# Mutations in a minibinder against a YbaB/EbfC DNA-binding family protein

The target was a YbaB/EbfC DNA-binding family protein.

Target sequence: MDLNAAQQAFEANYQQDPRDGLTVTASTGDGELRVEVRHLDADGETRGFTVVAQPTEGEDKSAEDVGRDVAEVVERELAYGQLPARGEDGEYRRIVV

Starting binder sequence: MNLERVARAADIVGVKHPDNPPIQFAVEDVLRLVRRIANTGDGKDKREYQADLRGYLAHLRDFVRGQRDARNVRAVERLLAQ

Structure prediction before any mutation:
Amino acid sequence: MDLNAAQQAFEANYQQDPRDGLTVTASTGDGELRVEVRHLDADGETRGFTVVAQPTEGEDKSAEDVGRDVAEVVERELAYGQLPARGEDGEYRRIVV
Amino acid sequence: MNLERVARAADIVGVKHPDNPPIQFAVEDVLRLVRRIANTGDGKDKREYQADLRGYLAHLRDFVRGQRDARNVRAVERLLAQ
Repeated sequence: MDLNAAQQAFEANYQQDPRDGLTVTASTGDGELRVEVRHLDADGETRGFTVVAQPTEGEDKSAEDVGRDVAEVVERELAYGQLPARGEDGEYRRIVV
Repeated sequence: MNLERVARAADIVGVKHPDNPPIQFAVEDVLRLVRRIANTGDGKDKREYQADLRGYLAHLRDFVRGQRDARNVRAVERLLAQ
């Protein structure tokens, strides 16, 4: 699967949430599409989550399907989820698609 | 953590709360991650997914708490104690 094409599909499907302090950053590398969702609140605390798409052997998904699926996860978590603080390991919640 | 028990507990929560979108999404995520773990060979990726699963279960528990479903909260908490 072409991960750069998946990133382009994500960017085409994700409707930018206008919330102040929110950044949504997509990147590719190390065999995955990675979308980092971060919110810096007025008190200077950063919360958020990360969505990753990691291709598995034998999976027959197009880059377009992957990008759309990741966008849907980001959007539903912004709409329904909580923006958690980092866990004890210093990492943000990771959602694997 | 016992993946069959995790999947069954998530299924039960999903059946109990069929019209709750955040719970349905959290259940779907748990079941998808369980399948990914089962299909991942031993190694770093599998260990990372197993760690992710604890986070997914804690997330599910929080939404089930919001529904005051004490029985299913306890079921998820038992999985987290493993």

All structures and effects on binding were computed rather than measured.

## Step 1: R36M

R36M was predicted to leave the design a far weaker binder. In binder helix 2, Arg36 had hydrogen-bonded to the backbone of target Gln54 and Val97 and rested against Val96. Methionine cannot donate such bonds, a possible cause, although the variant could not be placed reliably on the target. The starting design remained the parent sequence.

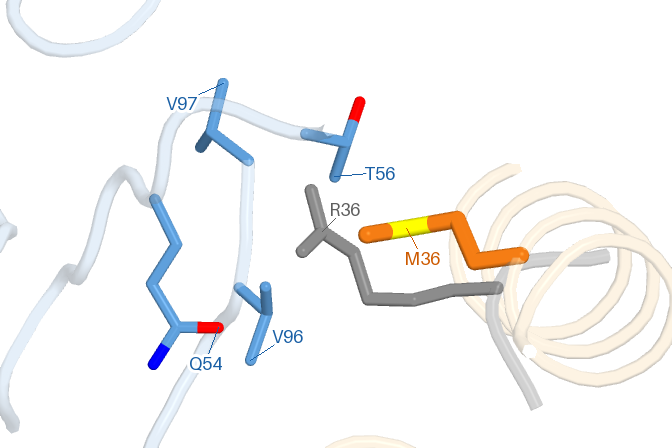
R36M beside target Gln54, Thr56, Val96 and Val97, with the old side chain in gray, the new one in orange and target residues in blue. In every panel, a dashed line is a polar contact in that particular model; the description keeps to bonds found in a majority of the models.

## Step 2: P22N+F63K

Binding was computed for P22N+F63K, which hurt it severely. Binder Pro22, in helix 2, had lain against target Tyr80, while Phe63, in helix 3, grazed target Tyr80 and Gly81. Polar replacements may suit this aromatic patch poorly, but no dependable complex emerged and neither mutation was isolated. Both were discarded.

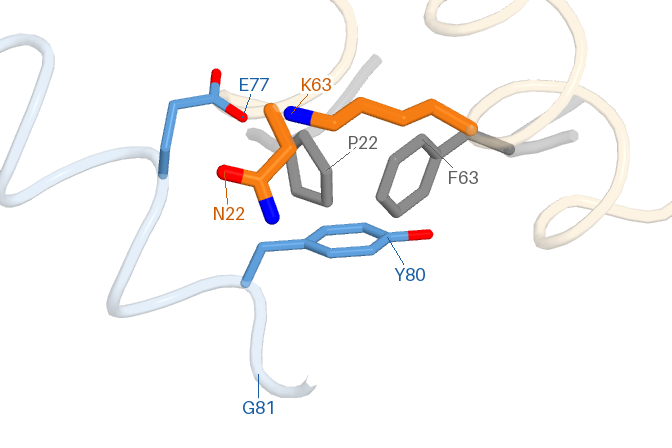
P22N+F63K near target Glu77, Tyr80 and Gly81.

## Step 3: P21T+D52S

The modelled complex with the P21T+D52S variant was far less tight than that of the parent sequence. Binder Pro21 had contacted target Tyr80, and binder Asp52, in helix 3, had formed a salt bridge with target Arg94. Serine lacks that charge and threonine lacks proline's rigid ring, so either could have mattered. The variant's placement was uncertain, and it was dropped.

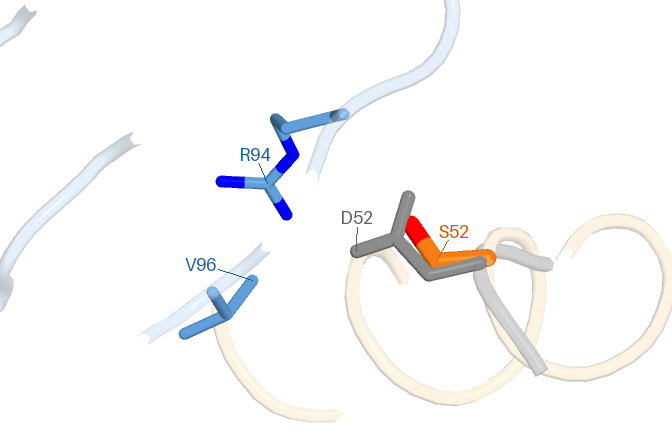
D52S, overlaid on the parent sequence's pose, with target Arg94 and Val96.

## Step 4: F25D

F25D yielded a binder expected to grip the target about as firmly as the parent sequence. In binder helix 2, Phe25 had leaned on target Arg76 and Tyr80, whereas Asp25 kept only Arg76. Binder Pro21 also left Tyr80, but binder Phe63 settled against it, His59 hydrogen-bonded to target Glu77, and binder Arg32 no longer lay near the like-charged Arg76. These shifts may have balanced out. The mutation was not retained.

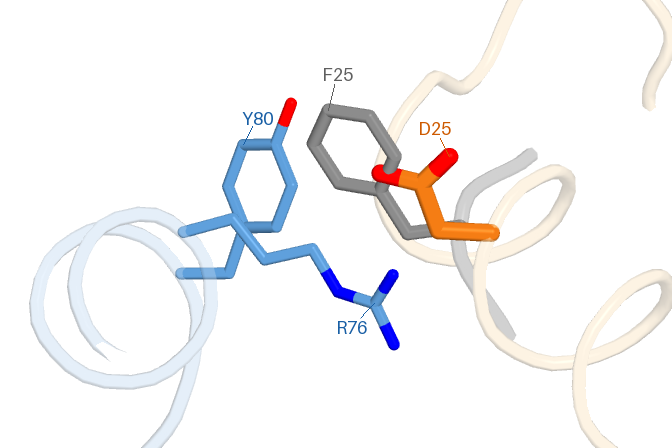
F25D with target Arg76 and Tyr80.

## Step 5: D29H+H59D

D29H+H59D left a much weaker predicted binder, with no trustworthy bound arrangement. Binder Asp29, in helix 2, had formed a salt bridge with target Arg76 despite the nearby Glu77. Binder His59, in helix 3, had packed against and hydrogen-bonded to target Arg93. Disrupting either arginine contact could explain the result, and the pair was set aside.

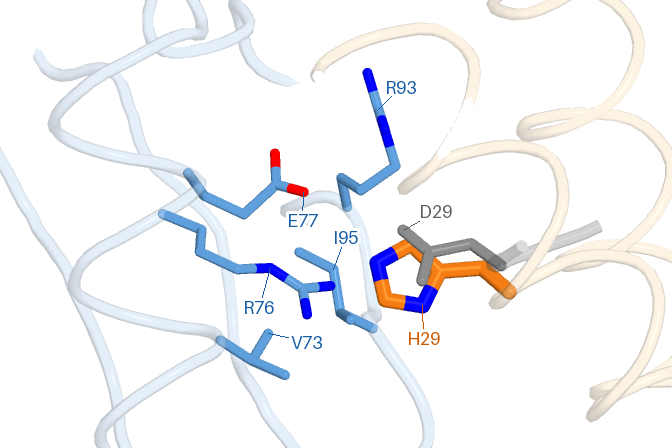
D29H among target Val73, Arg76, Glu77, Arg93 and Ile95.

## Step 6: F25I

Binding was modelled for F25I, which impaired it greatly. Isoleucine replaced the ring that had lain on target Arg76 and Tyr80, and no reliable complex resulted. Since aspartate had been tolerated here, loss of the ring alone was an insufficient explanation; the β-branched shape may have fitted this helical site badly. Binder Phe25 was kept.

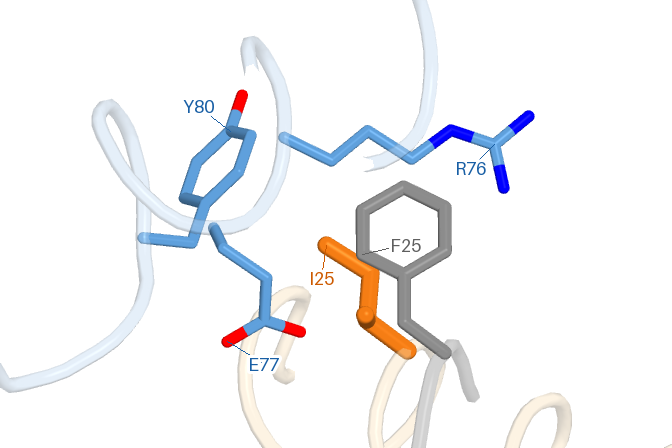
F25I beside target Arg76, Glu77 and Tyr80.

## Step 7: E48D+Y56F

The E48D+Y56F variant was predicted to bind less tightly than the parent sequence. In binder helix 3, the shorter Asp48 lost the salt bridge to target Arg94. Binder Phe56 packed against target Ile95 and Val96 but lacked the hydroxyl with which Tyr56 had bonded to the Val96 backbone. Binder Arg36 also exchanged its contacts with target Gln54 and Val96 for Thr56. The lost polar contacts plausibly mattered, and neither mutation was carried forward.

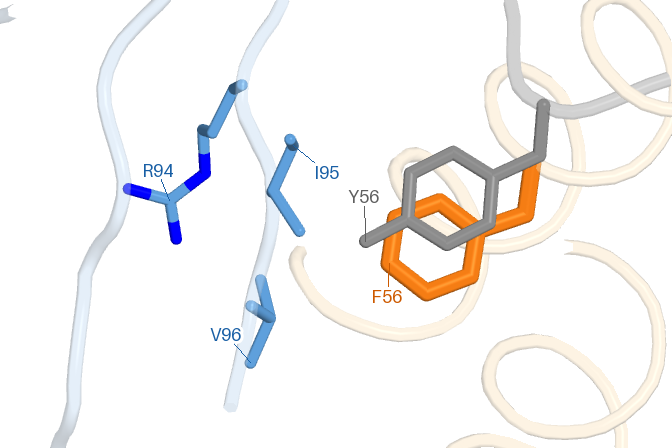
Y56F with target Arg94, Ile95 and Val96.

## Step 8: F63L

F63L yielded a binder computed to hold the target more firmly. Binder Phe63 had only brushed target Tyr80 and Gly81, and the smaller Leu63 made similarly faint contact with target Gln82. The bond from binder Arg36 to the target Gln54 backbone disappeared, as did the salt bridge from binder Glu48 to target Arg94, so the contacts did not explain the gain. This variant became the parent sequence.

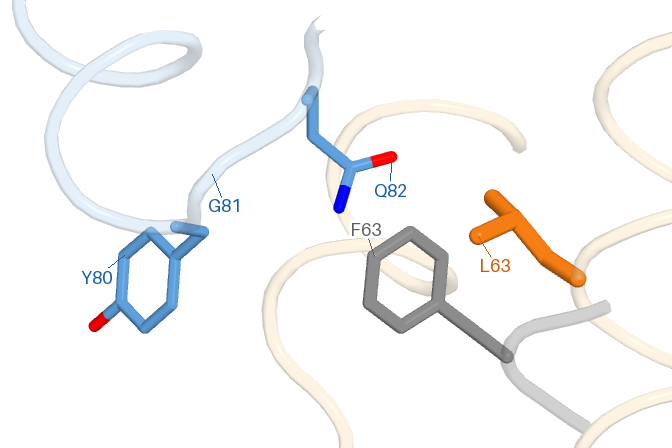
F63L near target Tyr80, Gly81 and Gln82.

## Step 9: D45R+E48Q

D45R+E48Q made the design a stronger binder in the prediction. Neither helix 3 position had engaged the target consistently in the parent sequence. The long Arg45 now reached target Gln54 and hydrogen-bonded to the Pro55 backbone, while binder Gln48 lay against target Arg94. The enlarged interface probably helped, though the two contributions could not be separated. Both mutations entered the parent sequence.

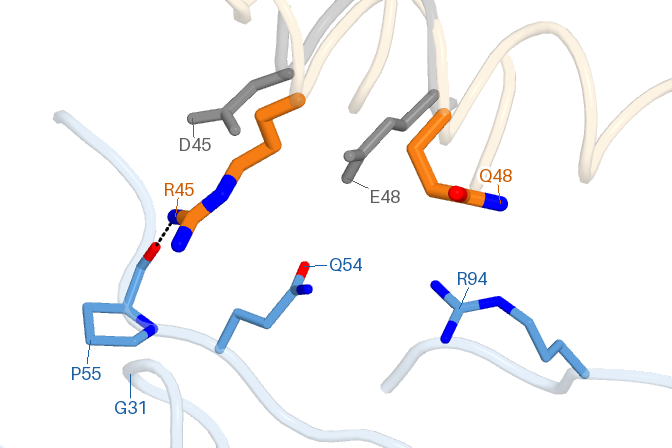
D45R+E48Q with target Gly31, Gln54, Pro55 and Arg94.

## Step 10: H59Q+L63Y

Predicted binding was evaluated for H59Q+L63Y, which reduced it sharply. Binder His59 had hydrogen-bonded to target Gln82 and Arg93 and packed against the latter; Gln59 preserved only the Arg93 bond. The bulkier binder Tyr63 merely skimmed target Gly81 and Gln82, and binder Pro22 lost target Tyr80. Either removal of the histidine ring or crowding at the edge may have been responsible. The pair was rejected.

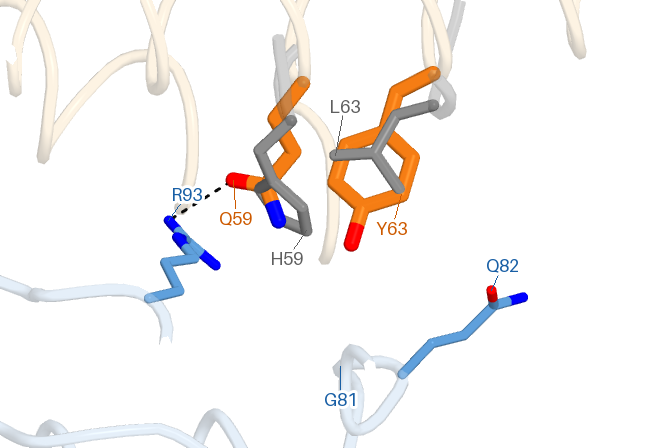
H59Q+L63Y beside target Gly81, Gln82 and Arg93.

## Step 11: R36V+Y49F

The computed complex with R36V+Y49F was far looser than that of the parent sequence. Binder Arg36 had contacted target Val96 and bonded to the Val97 backbone, whereas the short Val36 scarcely reached target Thr56. In binder helix 3, Phe49 retained tyrosine's packing on target Gln54 and Val96 but not its hydrogen bond to Gln54. New contacts from binder Leu33 and Arg45 apparently did not offset these losses and that of the Pro22 contact with target Tyr80. Neither mutation was kept.

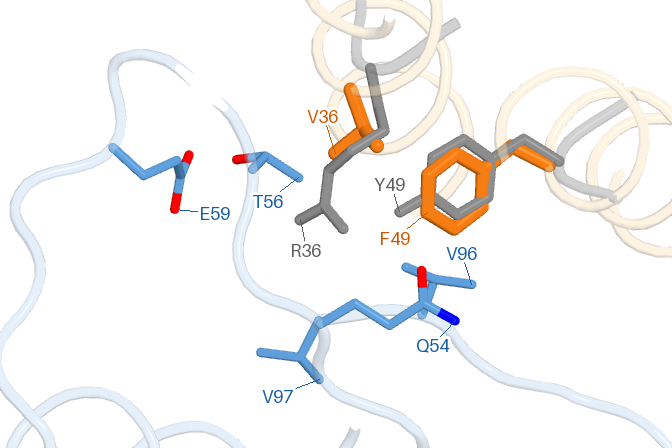
R36V+Y49F with target Gln54, Thr56, Glu59, Val96 and Val97.

## Step 12: D29N

D29N gave a binder predicted to grip the target far less firmly. Binder Asn29 lost the salt bridge to target Arg76 and only grazed Ile95. Binder Glu28 paired with Arg76 instead, and Phe25 gained contacts with target Val73 and Glu77. Because asparagine is close to aspartate in size, the likely cause was losing the charge without gaining much packing at this position. Asp29 stayed.

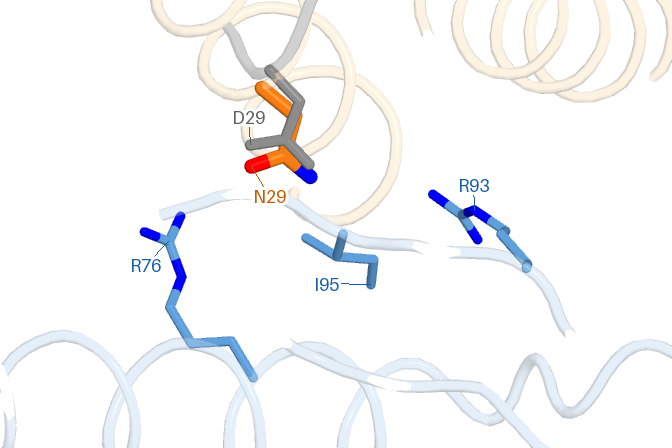
D29N near target Arg76, Arg93 and Ile95.

## Step 13: Y56N

Y56N left the design a stronger predicted binder. Binder Tyr56 had rested on target Ile95 and bonded to the Val96 backbone. Asn56 instead packed against target Arg93 and hydrogen-bonded to both that residue and the Arg94 backbone. Binder Asp29 gained a salt bridge to Arg93, while binder Arg32 and Leu33 met target Val97 and Val96, respectively. The compact amide may have let the helices seat more closely against this strand. Y56N joined the parent sequence.

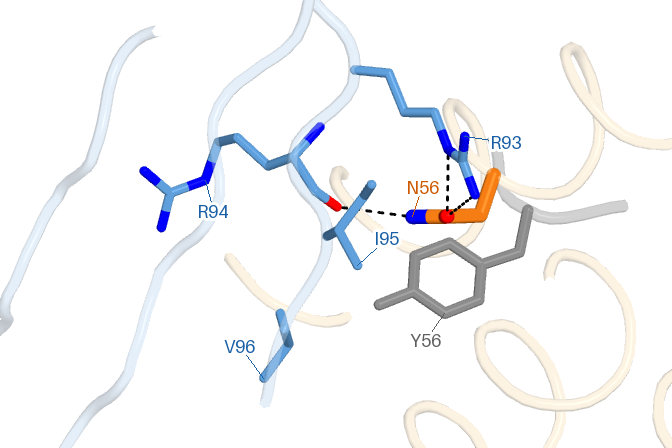
Y56N with target Arg93, Arg94, Ile95 and Val96.

## Step 14: R32L+Y49Q

Binding was computed for R32L+Y49Q, which weakened it. In binder helix 2, Leu32 kept contact with target Val97 and removed a positive charge near target Arg76, but gave up arginine's bond to the Val96 backbone. Binder Gln49 only brushed target Gln54, losing tyrosine's hydrogen bond and packing, and binder Asp52 parted from Val96. These losses seemingly outweighed any relief of repulsion, and the pair was dropped.

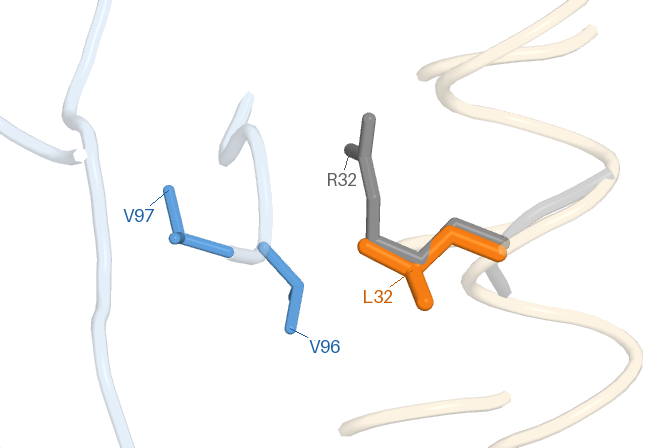
R32L beside target Val96 and Val97.

## Step 15: P21Y+D29V

The modelled complex with P21Y+D29V was about as tight as that of the parent sequence. Binder Tyr21 contacted target Tyr80, as proline had. Binder Val29 traded salt bridges with target Arg76 and Arg93 for packing on Ile95, and binder Phe25 shifted from target Tyr80 to Val73, Glu77 and Ile95. Nonpolar contact may have compensated for the lost charge pairs, although Tyr21 could also have contributed. The parent sequence was unchanged.

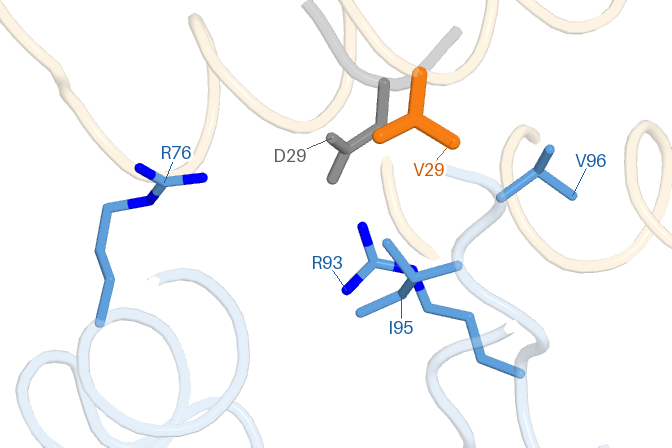
D29V with target Arg76, Arg93, Ile95 and Val96.

## Step 16: D29M

D29M produced a binder expected to hold the target less firmly. Binder Met29 lay against target Ile95 and Val96 in place of the two salt bridges, while binder Arg32 and Asp52 lost their packing on target Val97 and Val96, respectively. Here nonpolar contact appeared to compensate only partly, and the mutation was not adopted.

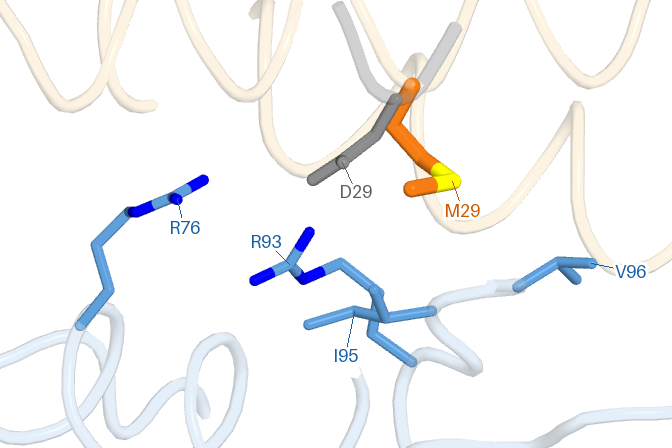
D29M among target Arg76, Arg93, Ile95 and Val96.

## Step 17: P22L

P22L was predicted to leave a weaker binder. Binder Pro22 had fitted against target Tyr80 and Gln82, whereas Leu22 met Tyr80 and Gly81, and binder His59 lost its hydrogen bond to Gln82. The compact proline ring may match this edge of the target better than a longer, flexible chain. Pro22 was retained.

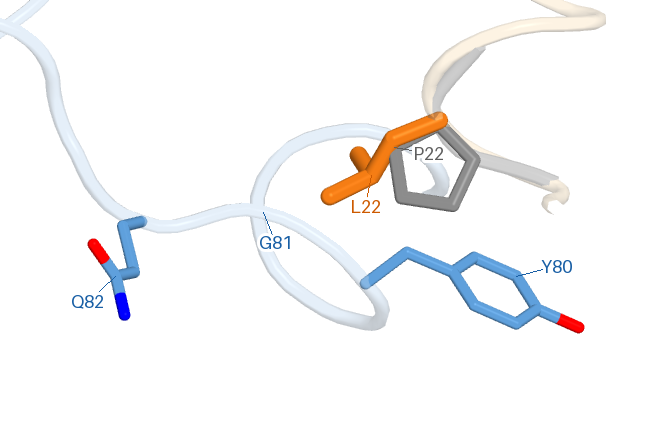
P22L near target Tyr80, Gly81 and Gln82.

## D45R+E48Q+Y56N+F63L

The best design overall carried D45R+E48Q+Y56N+F63L. Its predicted binding was far better than that of the starting design, and its interface was modelled with confidence.

Final binder sequence: MNLERVARAADIVGVKHPDNPPIQFAVEDVLRLVRRIANTGDGKRKRQYQADLRGNLAHLRDLVRGQRDARNVRAVERLLAQ

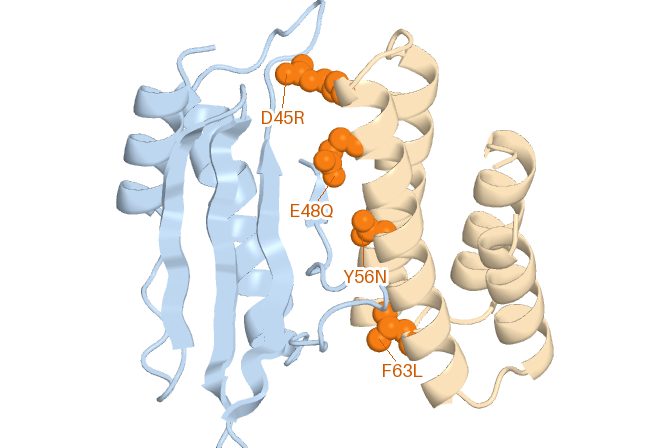
The whole final complex, with the target in pale blue, the binder in pale orange and the side chains of D45R+E48Q+Y56N+F63L as orange spheres.

## What the predictions favored

The predictions favored a binder that combined hydrogen bonds with packing along target Arg93 to Val97. On binder helix 2, Arg32 and Arg36 supplied long donors to the target backbone, with nonpolar Leu33 against target Val96. On helix 3, a small amide at 56 and histidine at 59 engaged target Arg93, while acidic Asp52 and neutral Gln48 met target Arg94. Binder Arg45 and Tyr49 extended the same chemistry to target Gln54 and Pro55.

Around target Tyr80, the favored binder presented Pro21, Pro22 and Phe25, with leucine preferred to phenylalanine at peripheral position 63. Aspartate was favored at binder position 29, between target Arg76 and Arg93; valine matched it in a variant that also carried P21Y.

The single mutations to avoid were methionine at 36, isoleucine at 25, asparagine or methionine at 29, and leucine at 22. Removing hydrogen-bonding groups at 32, 49 or 56, or replacing Asp52 or His59, was also disfavored, although that evidence came only from paired mutations.